# An antibody Fv against alanine racemase

The starting design was an antibody Fv set against alanine racemase, possibly just one domain of the enzyme.

Target: MSAVGTKNSICSRHGGFPPRPSSEGEALVKVNGVPVLVDGNVFPDHTDSNSTHNGTAISTRPWFTVNGKALCCVDDPVSCGSVVVSGDATFKVS

Starting design: VH: QVQLVQSGAEVKKPGSSVKVSCKASGYTSSIPGFNWVRQAPGQGLEWIGQIIIIFNIANYNAKFQGRVTITVDKSTTTAYMELSSLRSEDTAVYFCAGLTAKRGKIEGEYWGQGTTVTVSS VL: DIQMTQSPSSLSASVGDRVTITCKASQDINKNLAWYQQKPGKAPKFLIYYASNLAWGVPDRFSGSGSGTDFTLTISSLQPEDFATYFCQQLYNDPKTFGQGTKLEIK

Backbone model:
Amino acid sequence: MSAVGTKNSICSRHGGFPPRPSSEGEALVKVNGVPVLVDGNVFPDHTDSNSTHNGTAISTRPWFTVNGKALCCVDDPVSCGSVVVSGDATFKVS
Amino acid sequence: QVQLVQSGAEVKKPGSSVKVSCKASGYTSSIPGFNWVRQAPGQGLEWIGQIIIIFNIANYNAKFQGRVTITVDKSTTTAYMELSSLRSEDTAVYFCAGLTAKRGKIEGEYWGQGTTVTVSS
Amino acid sequence: DIQMTQSPSSLSASVGDRVTITCKASQDINKNLAWYQQKPGKAPKFLIYYASNLAWGVPDRFSGSGSGTDFTLTISSLQPEDFATYFCQQLYNDPKTFGQGTKLEIK
Repeated sequence: MSAVGTKNSICSRHGGFPPRPSSEGEALVKVNGVPVLVDGNVFPDHTDSNSTHNGTAISTRPWFTVNGKALCCVDDPVSCGSVVVSGDATFKVS
Repeated sequence: QVQLVQSGAEVKKPGSSVKVSCKASGYTSSIPGFNWVRQAPGQGLEWIGQIIIIFNIANYNAKFQGRVTITVDKSTTTAYMELSSLRSEDTAVYFCAGLTAKRGKIEGEYWGQGTTVTVSS
Repeated sequence: DIQMTQSPSSLSASVGDRVTITCKASQDINKNLAWYQQKPGKAPKFLIYYASNLAWGVPDRFSGSGSGTDFTLTISSLQPEDFATYFCQQLYNDPKTFGQGTKLEIK
């Protein structure tokens, strides 16, 4: 089971790029007052001393949508190579 | 690990309603929810809608213009799809389905066996 | 709604052939595309998600590629169990529309 991702979900480190929180969420659904993380939501720029890039959340549950975008959870990839590592532990799905 | 069993075939008259059930069994305690898809004879697949169990939120394809309602009974882990104001073009096999994921990958899919709904005058 | 157009509608091939099926979206869907296999009288089977990721248990003779609007499913060496109908589906936005299907028949 994986916790539901949220607007403030943290990504993993990848290579020399440090963890950073998501900056977006889908306000139509909130878990403990925080918008849920959905496919395409942005993780802002992070830097490895040579380059800078952002990332977007990639859902592994594409059949389960909130306002038309698929729900993201912990362990879901981020387009830059990170994974989502935090979410709301009171709301978990398989 | 998850098995879906749907209710039996139905023959309906135009203008009536049908309610198809989809009971989940096995390792069901945290499945994300259910999607409904239909396939008319000799035709392609069409998405009808979904329900996410933990949020109790259903979303529908606007094509059905408020004729569809998807619900879930959490105590039995059973989804229902009700389609009203039936037309002959609603004749199809109706499937319930869902996906599970683990470690950033789709791990499993679960599909019902399909329910044939025939609408004839 | 995002329309998905598959090509070809049908094809005939022999065991061992390399087969390519294409799917075109009416707008940019990034990599939010899935491929399914369906045999007569059966529910569809998930093959590929996010344009190129194989679902668990799918043989690696199946591969997917593409981004944006143009996507391809490839079967590198056709096996007897691969004769089926194949569907693409966009998963970028609701409604989650399917292509019309490609029927793959034995020559």

All structures and outcomes here came from computer prediction, and none was measured. Numbering runs sequentially along each chain. Antibody residues are marked VH or VL, and unmarked residues belong to the target.

The Fv sat over the target loop from T60 to K69, with both chains surrounding W63. CDR-H1 met the terminal S94, while VH F55 in CDR-H2 lay against a hydrophobic patch including V29, V31 and L71.

## 1. VH G33→L

This CDR-H1 replacement underperformed badly in silico. The glycine had only grazed F64, and with leucine no reliable pose emerged, suggesting little room for a side chain.

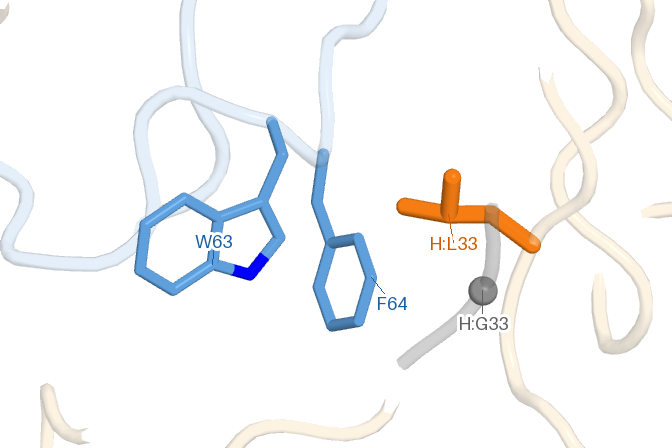
VH G33→L beside W63 and F64, with the old side chain gray, the new one orange and target residues blue. Dashes in these pictures mark polar contacts in a single prediction; the text counts only contacts that most of the models share.

## 2. VL N32→T

Predicted affinity decreased with VL N32→T. The CDR-L1 asparagine had hydrogen-bonded to D39, which the shorter threonine scarcely reached, probably explaining the loss.

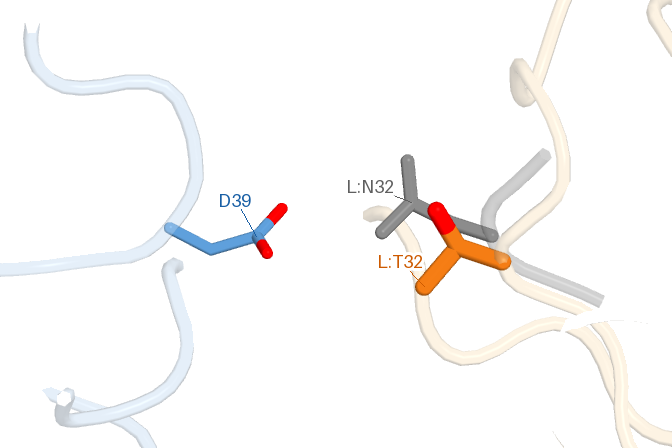
VL N32→T beside D39.

## 3. VH S30→V/I57→M/G98→M

Together these replacements underperformed in silico. VH V30 kept backbone bonds to S94 but lost packing on V93, VH M57 added contact with V66, and VH M98 made little contact. The bond from VL N32 to D39 also disappeared. No single cause could be assigned.

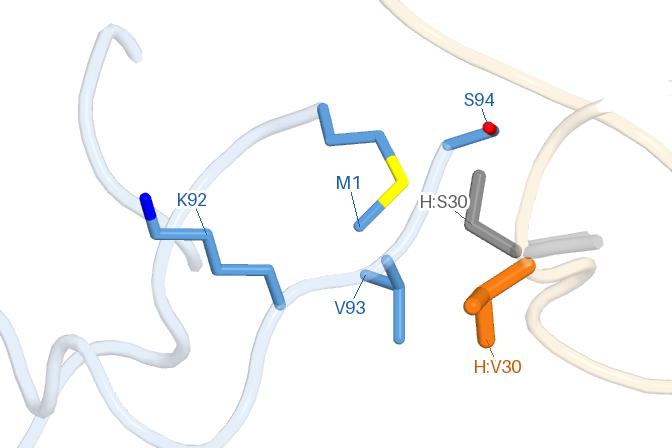
VH S30→V with M1, V93 and S94.

## 4. VL Q89→P

VL Q89→P increased predicted affinity and was carried forward. Glutamine had merely brushed W63, whereas proline packed against it. VH W47 and VL L91 joined that packing as VH A97 and VH W111 withdrew. The compact, nonpolar ring in CDR-L3 may have given the indole a better seat.

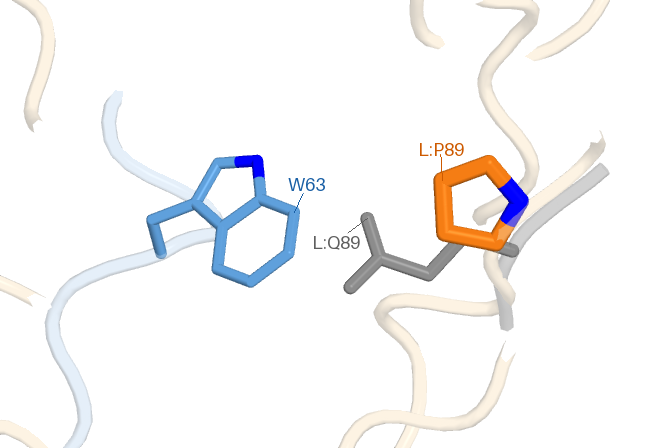
VL Q89→P beside W63.

## 5. VH N35→L/Q50→F/K105→Y

Predicted affinity fell sharply with this combination. VH L35 and VH F50 still packed on the target loop, but lost their predecessors' hydrogen bonds to W63 and T65, respectively. VH Y105 found no lasting contact. Leaving the loop's polar groups without these partners was a plausible cost.

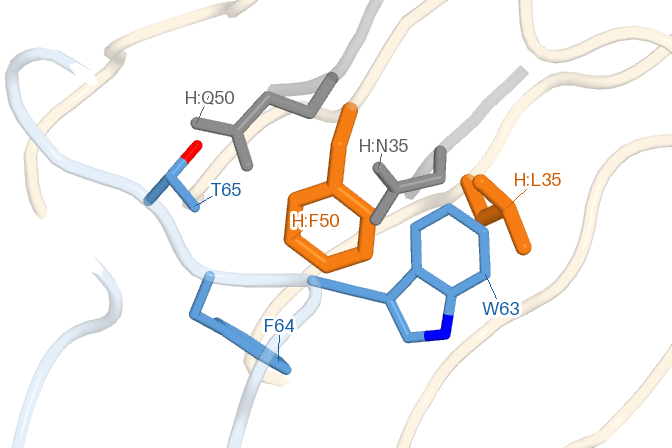
VH Q50→F/N35→L with W63, F64 and T65.

## 6. VL P89→K

Lysine at this position greatly underperformed the best design so far in silico. Proline's packing on W63 gave way to an uncertain pose, perhaps because a long, charged side chain was hard to bury there.

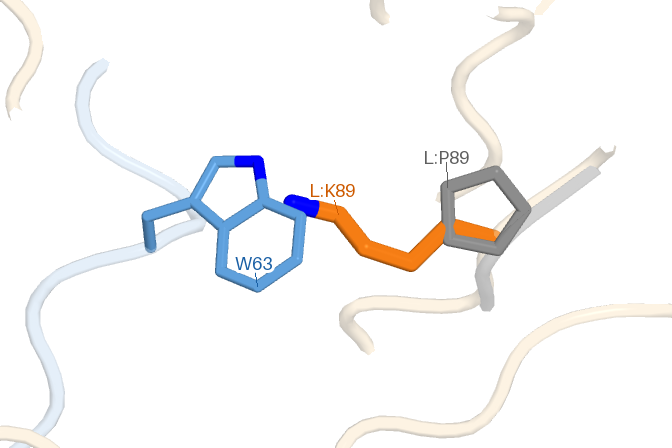
VL P89→K beside W63, laid onto the earlier design's pose.

## 7. VH N35→S/Y110→K/VL K96→R

These replacements caused a large decrease in predicted affinity. VH N35 and VL K96 had packed on W63 and hydrogen-bonded to the loop, while VH Y110 had skimmed F64. Without a dependable pose, contacts could not identify the cause.

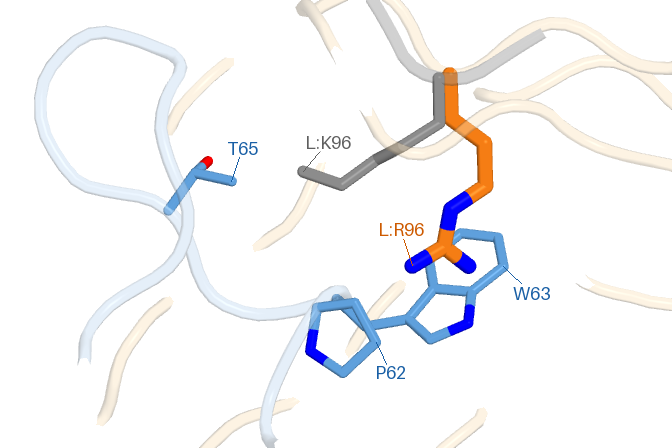
VL K96→R with P62, W63 and T65, laid onto the earlier design's pose.

## 8. VH N59→F/L99→N/VL Y92→F

This set outperformed the best design so far in silico, and all three replacements were kept. VH F59 exchanged a bond to the T65 backbone for packing on L28, T65 and V66. In CDR-H3, VH N99 gave up packing on R61 and P62 but bonded to the T60 backbone. VL F92 retained the backbone bond to K69. Elsewhere, CDR-H1 gained backbone bonds to S94, and VL P89 stopped packing on W63.

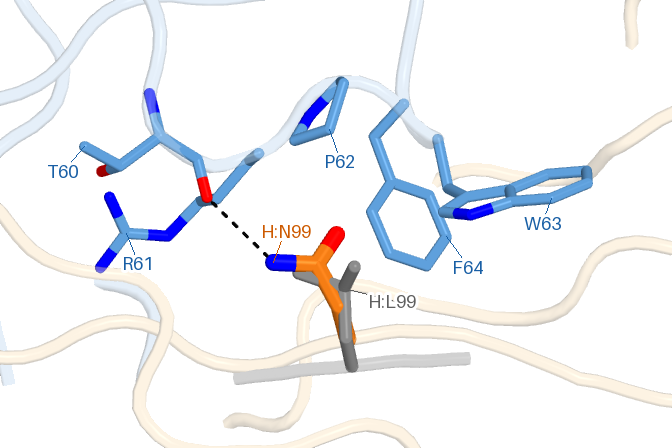
VH L99→N beside the loop from T60 to F64.

## 9. VH N99→L

Restoring leucine alone decreased predicted affinity steeply. Packing on R61 and P62 returned, but the T60 bond and the new CDR-H1 bonds to S94 vanished. This isolated the asparagine's value, and suggested that its amide mattered more than additional nonpolar contact.

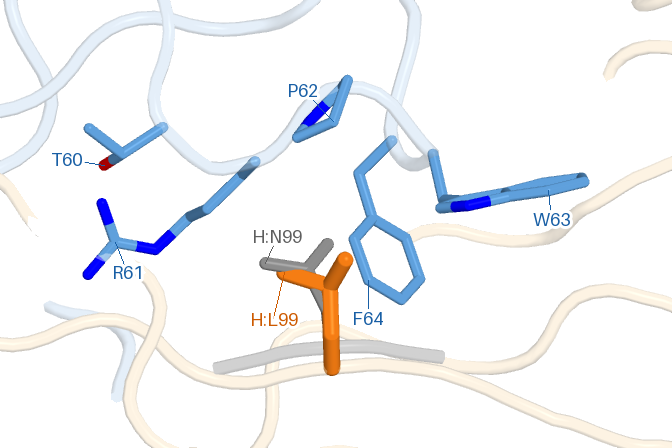
VH N99→L beside the loop from T60 to F64.

## 10. VH N99→S/VL F92→Y/K96→W

The variant underperformed by a wide margin in silico. VH S99, though polar, made no bond to T60, perhaps being too short. VL W96 packed more broadly but lost lysine's bond to T65, while VL Y92 kept the K69 bond. Either loss could have contributed.

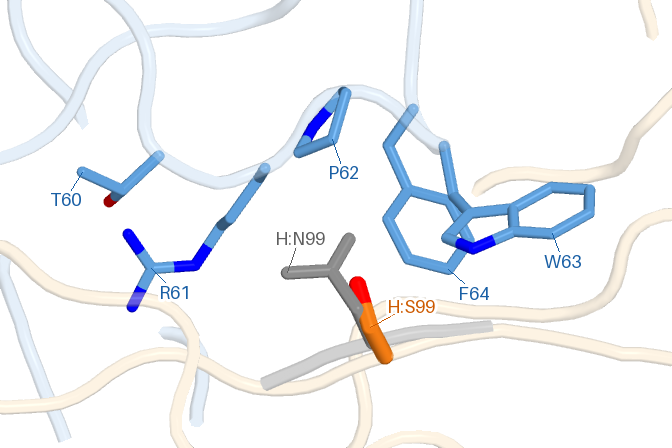
VH N99→S beside the loop from T60 to F64.

## 11. VL F92→Y

Predicted affinity was essentially unchanged, and phenylalanine stayed. Both residues bonded to K69 through their own backbone, so the hydroxyl apparently mattered little.

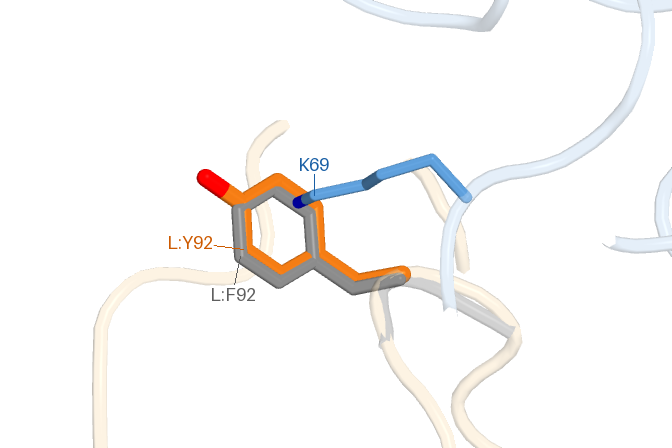
VL F92→Y beside K69.

## 12. VH F34→R/F59→Y/N99→H

A large drop in predicted affinity followed these replacements. VH Y59 bonded to the N67 backbone but left L28 and T65. VH H99 packed on W63 and F64 without bonding to T60, and VH R34 remained marginal to the interface. The missing T60 bond again offered a possible explanation.

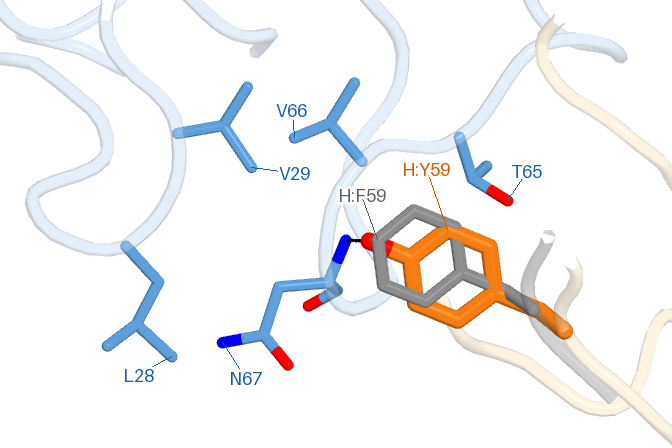
VH F59→Y with L28, T65, V66 and N67.

## 13. VH A101→S

Serine performed about as well as alanine in silico and was not adopted. It preserved packing on T60 and R61 and the backbone bond to R61. Its added bond to T60 brought no evident gain, possibly because it merely replaced bonds to water.

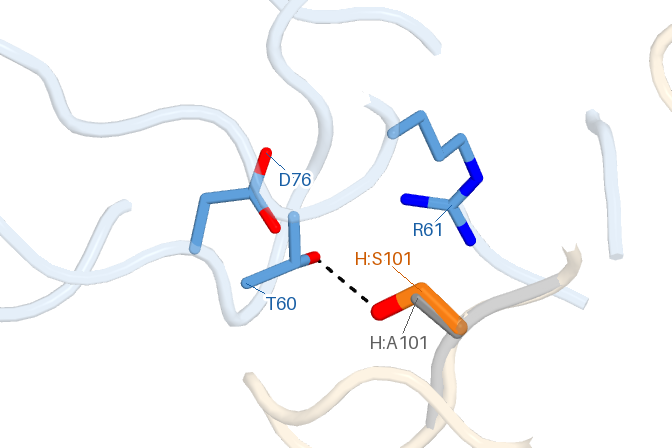
VH A101→S with T60 and R61.

## 14. VH I31→Y/I54→W/A101→V

These three replacements lowered predicted affinity greatly. VH Y31 lost the backbone bond to S94, VH W54 loosened contact with F91 and V93, and VH V101 lost the bond to R61. VH N99 also released T60. The added bulk may have disturbed a close fit.

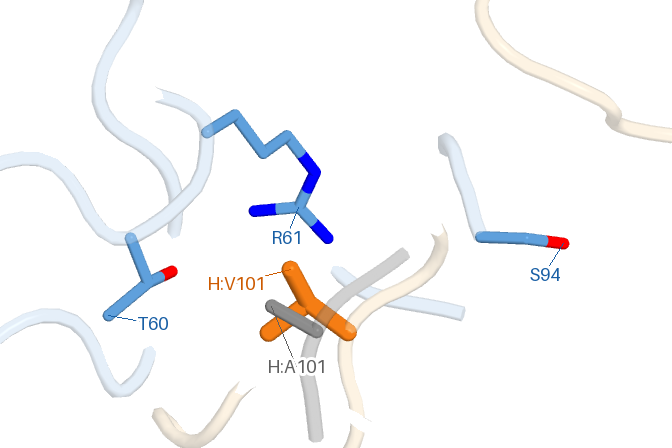
VH A101→V with T60, R61 and S94.

## 15. VH G33→N

In silico, asparagine underperformed glycine severely. It packed on F64 and bonded to the W63 backbone, yet VH S30 and VH I31 lost backbone bonds to S94. As with leucine, a side chain here seemed to crowd CDR-H1.

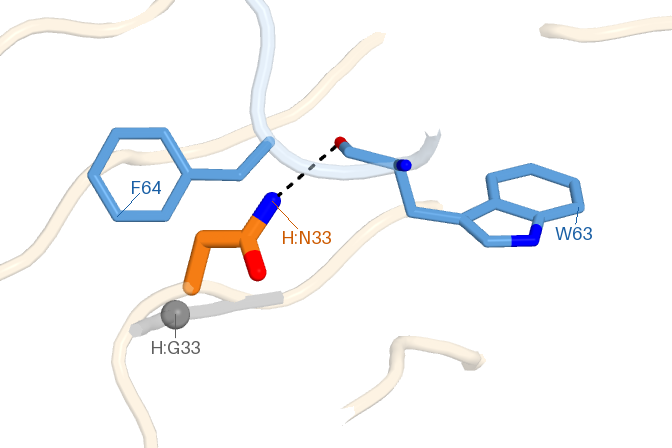
VH G33→N beside W63 and F64.

## 16. VH S29→F/Q50→H/A101→E

Predicted affinity decreased substantially for this trio. VH H50 kept the bond to the T65 backbone but not to its side chain. VH E101 lost alanine's close hold on T60 and R61, forming no salt bridge, and VH F29 found no stable partner. Their separate effects remained unresolved.

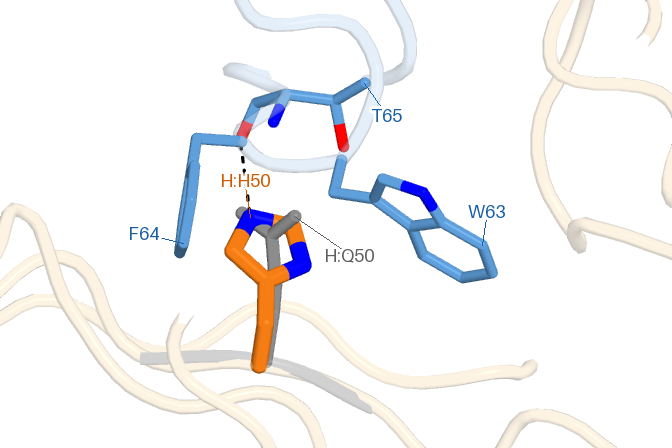
VH Q50→H with W63, F64 and T65.

## 17. VH P32→S/G98→I/Y110→V

This combination underperformed heavily in silico. VH S32 bonded to the S94 backbone but lost proline's packing on V93 and S94, and VH S30 lost much of its contact. VH I98 and VH V110 no longer grazed F64. Replacing proline and glycine may have altered the loops' shapes.

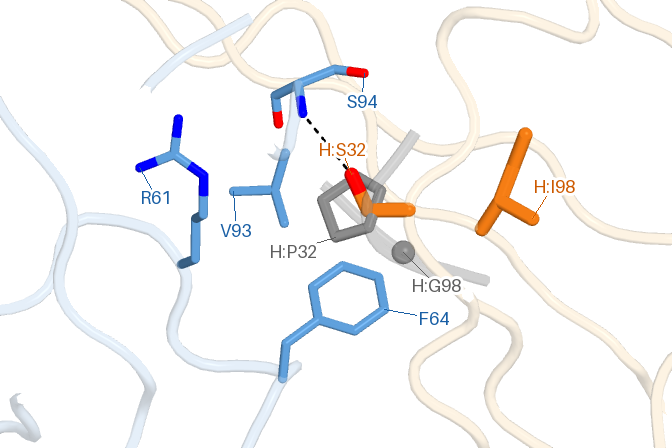
VH P32→S/G98→I with F64, V93 and S94.

## 18. VH S30→A

Alanine left predicted affinity about level, so serine remained. Packing on M1 and V93 and a backbone-to-backbone bond to S94 survived, although other backbone bonds to S94 lapsed. The hydroxyl appeared dispensable.

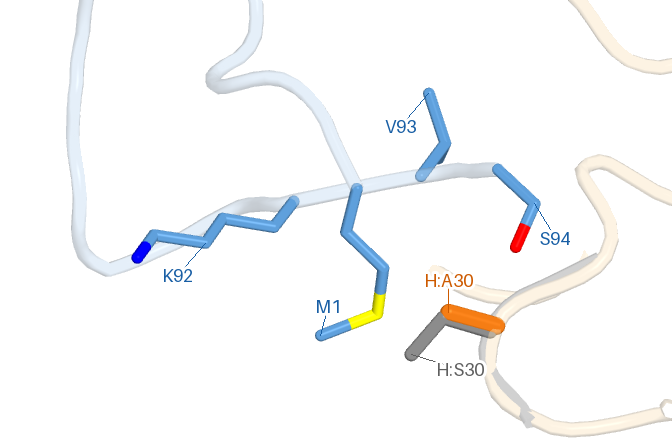
VH S30→A with M1, V93 and S94.

## The final design and the target's preferences

The best design came from trial 8 and carried VH N59→F/L99→N and VL Q89→P/Y92→F. It far outperformed the start in silico, with a confidently modelled interface.

Final design: VH: QVQLVQSGAEVKKPGSSVKVSCKASGYTSSIPGFNWVRQAPGQGLEWIGQIIIIFNIAFYNAKFQGRVTITVDKSTTTAYMELSSLRSEDTAVYFCAGNTAKRGKIEGEYWGQGTTVTVSS VL: DIQMTQSPSSLSASVGDRVTITCKASQDINKNLAWYQQKPGKAPKFLIYYASNLAWGVPDRFSGSGSGTDFTLTISSLQPEDFATYFCPQLFNDPKTFGQGTKLEIK

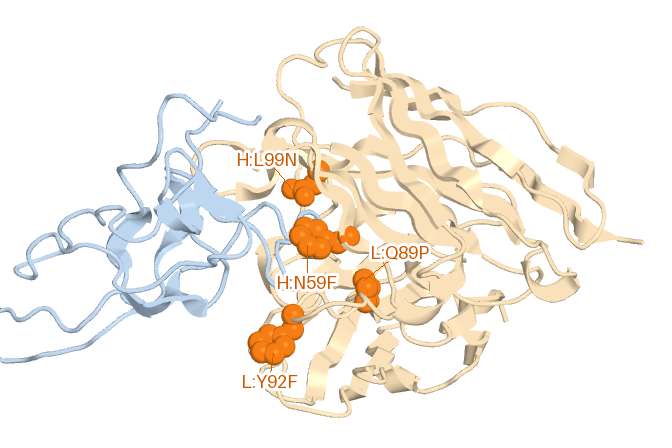
The final complex, with the target pale blue, the binder pale orange and side chains differing from the start as orange spheres.

The predictions favored enclosing W63 while supplying polar partners to its loop. The clearest case was asparagine at VH 99, bonding to the T60 backbone. VH N35, VH Q50 and VL K96 served W63 and T65, though they were changed only in combinations. VL N32 supplied a bond to D39, and proline was preferred at VL 89.

Hydrophobic side chains covered the flanks, with VH I54 on F91 and V93, VH F55 on the patch around V29, and VH F59 on L28 and V66, although their individual contributions were not isolated. Small residues suited VH 30 and VH 101, where alanine and serine both served, and either phenylalanine or tyrosine suited VL 92.

The predictions argued against replacing glycine at VH 33, placing lysine at VL 89, or trading the hydrogen bonds around W63 for bulk.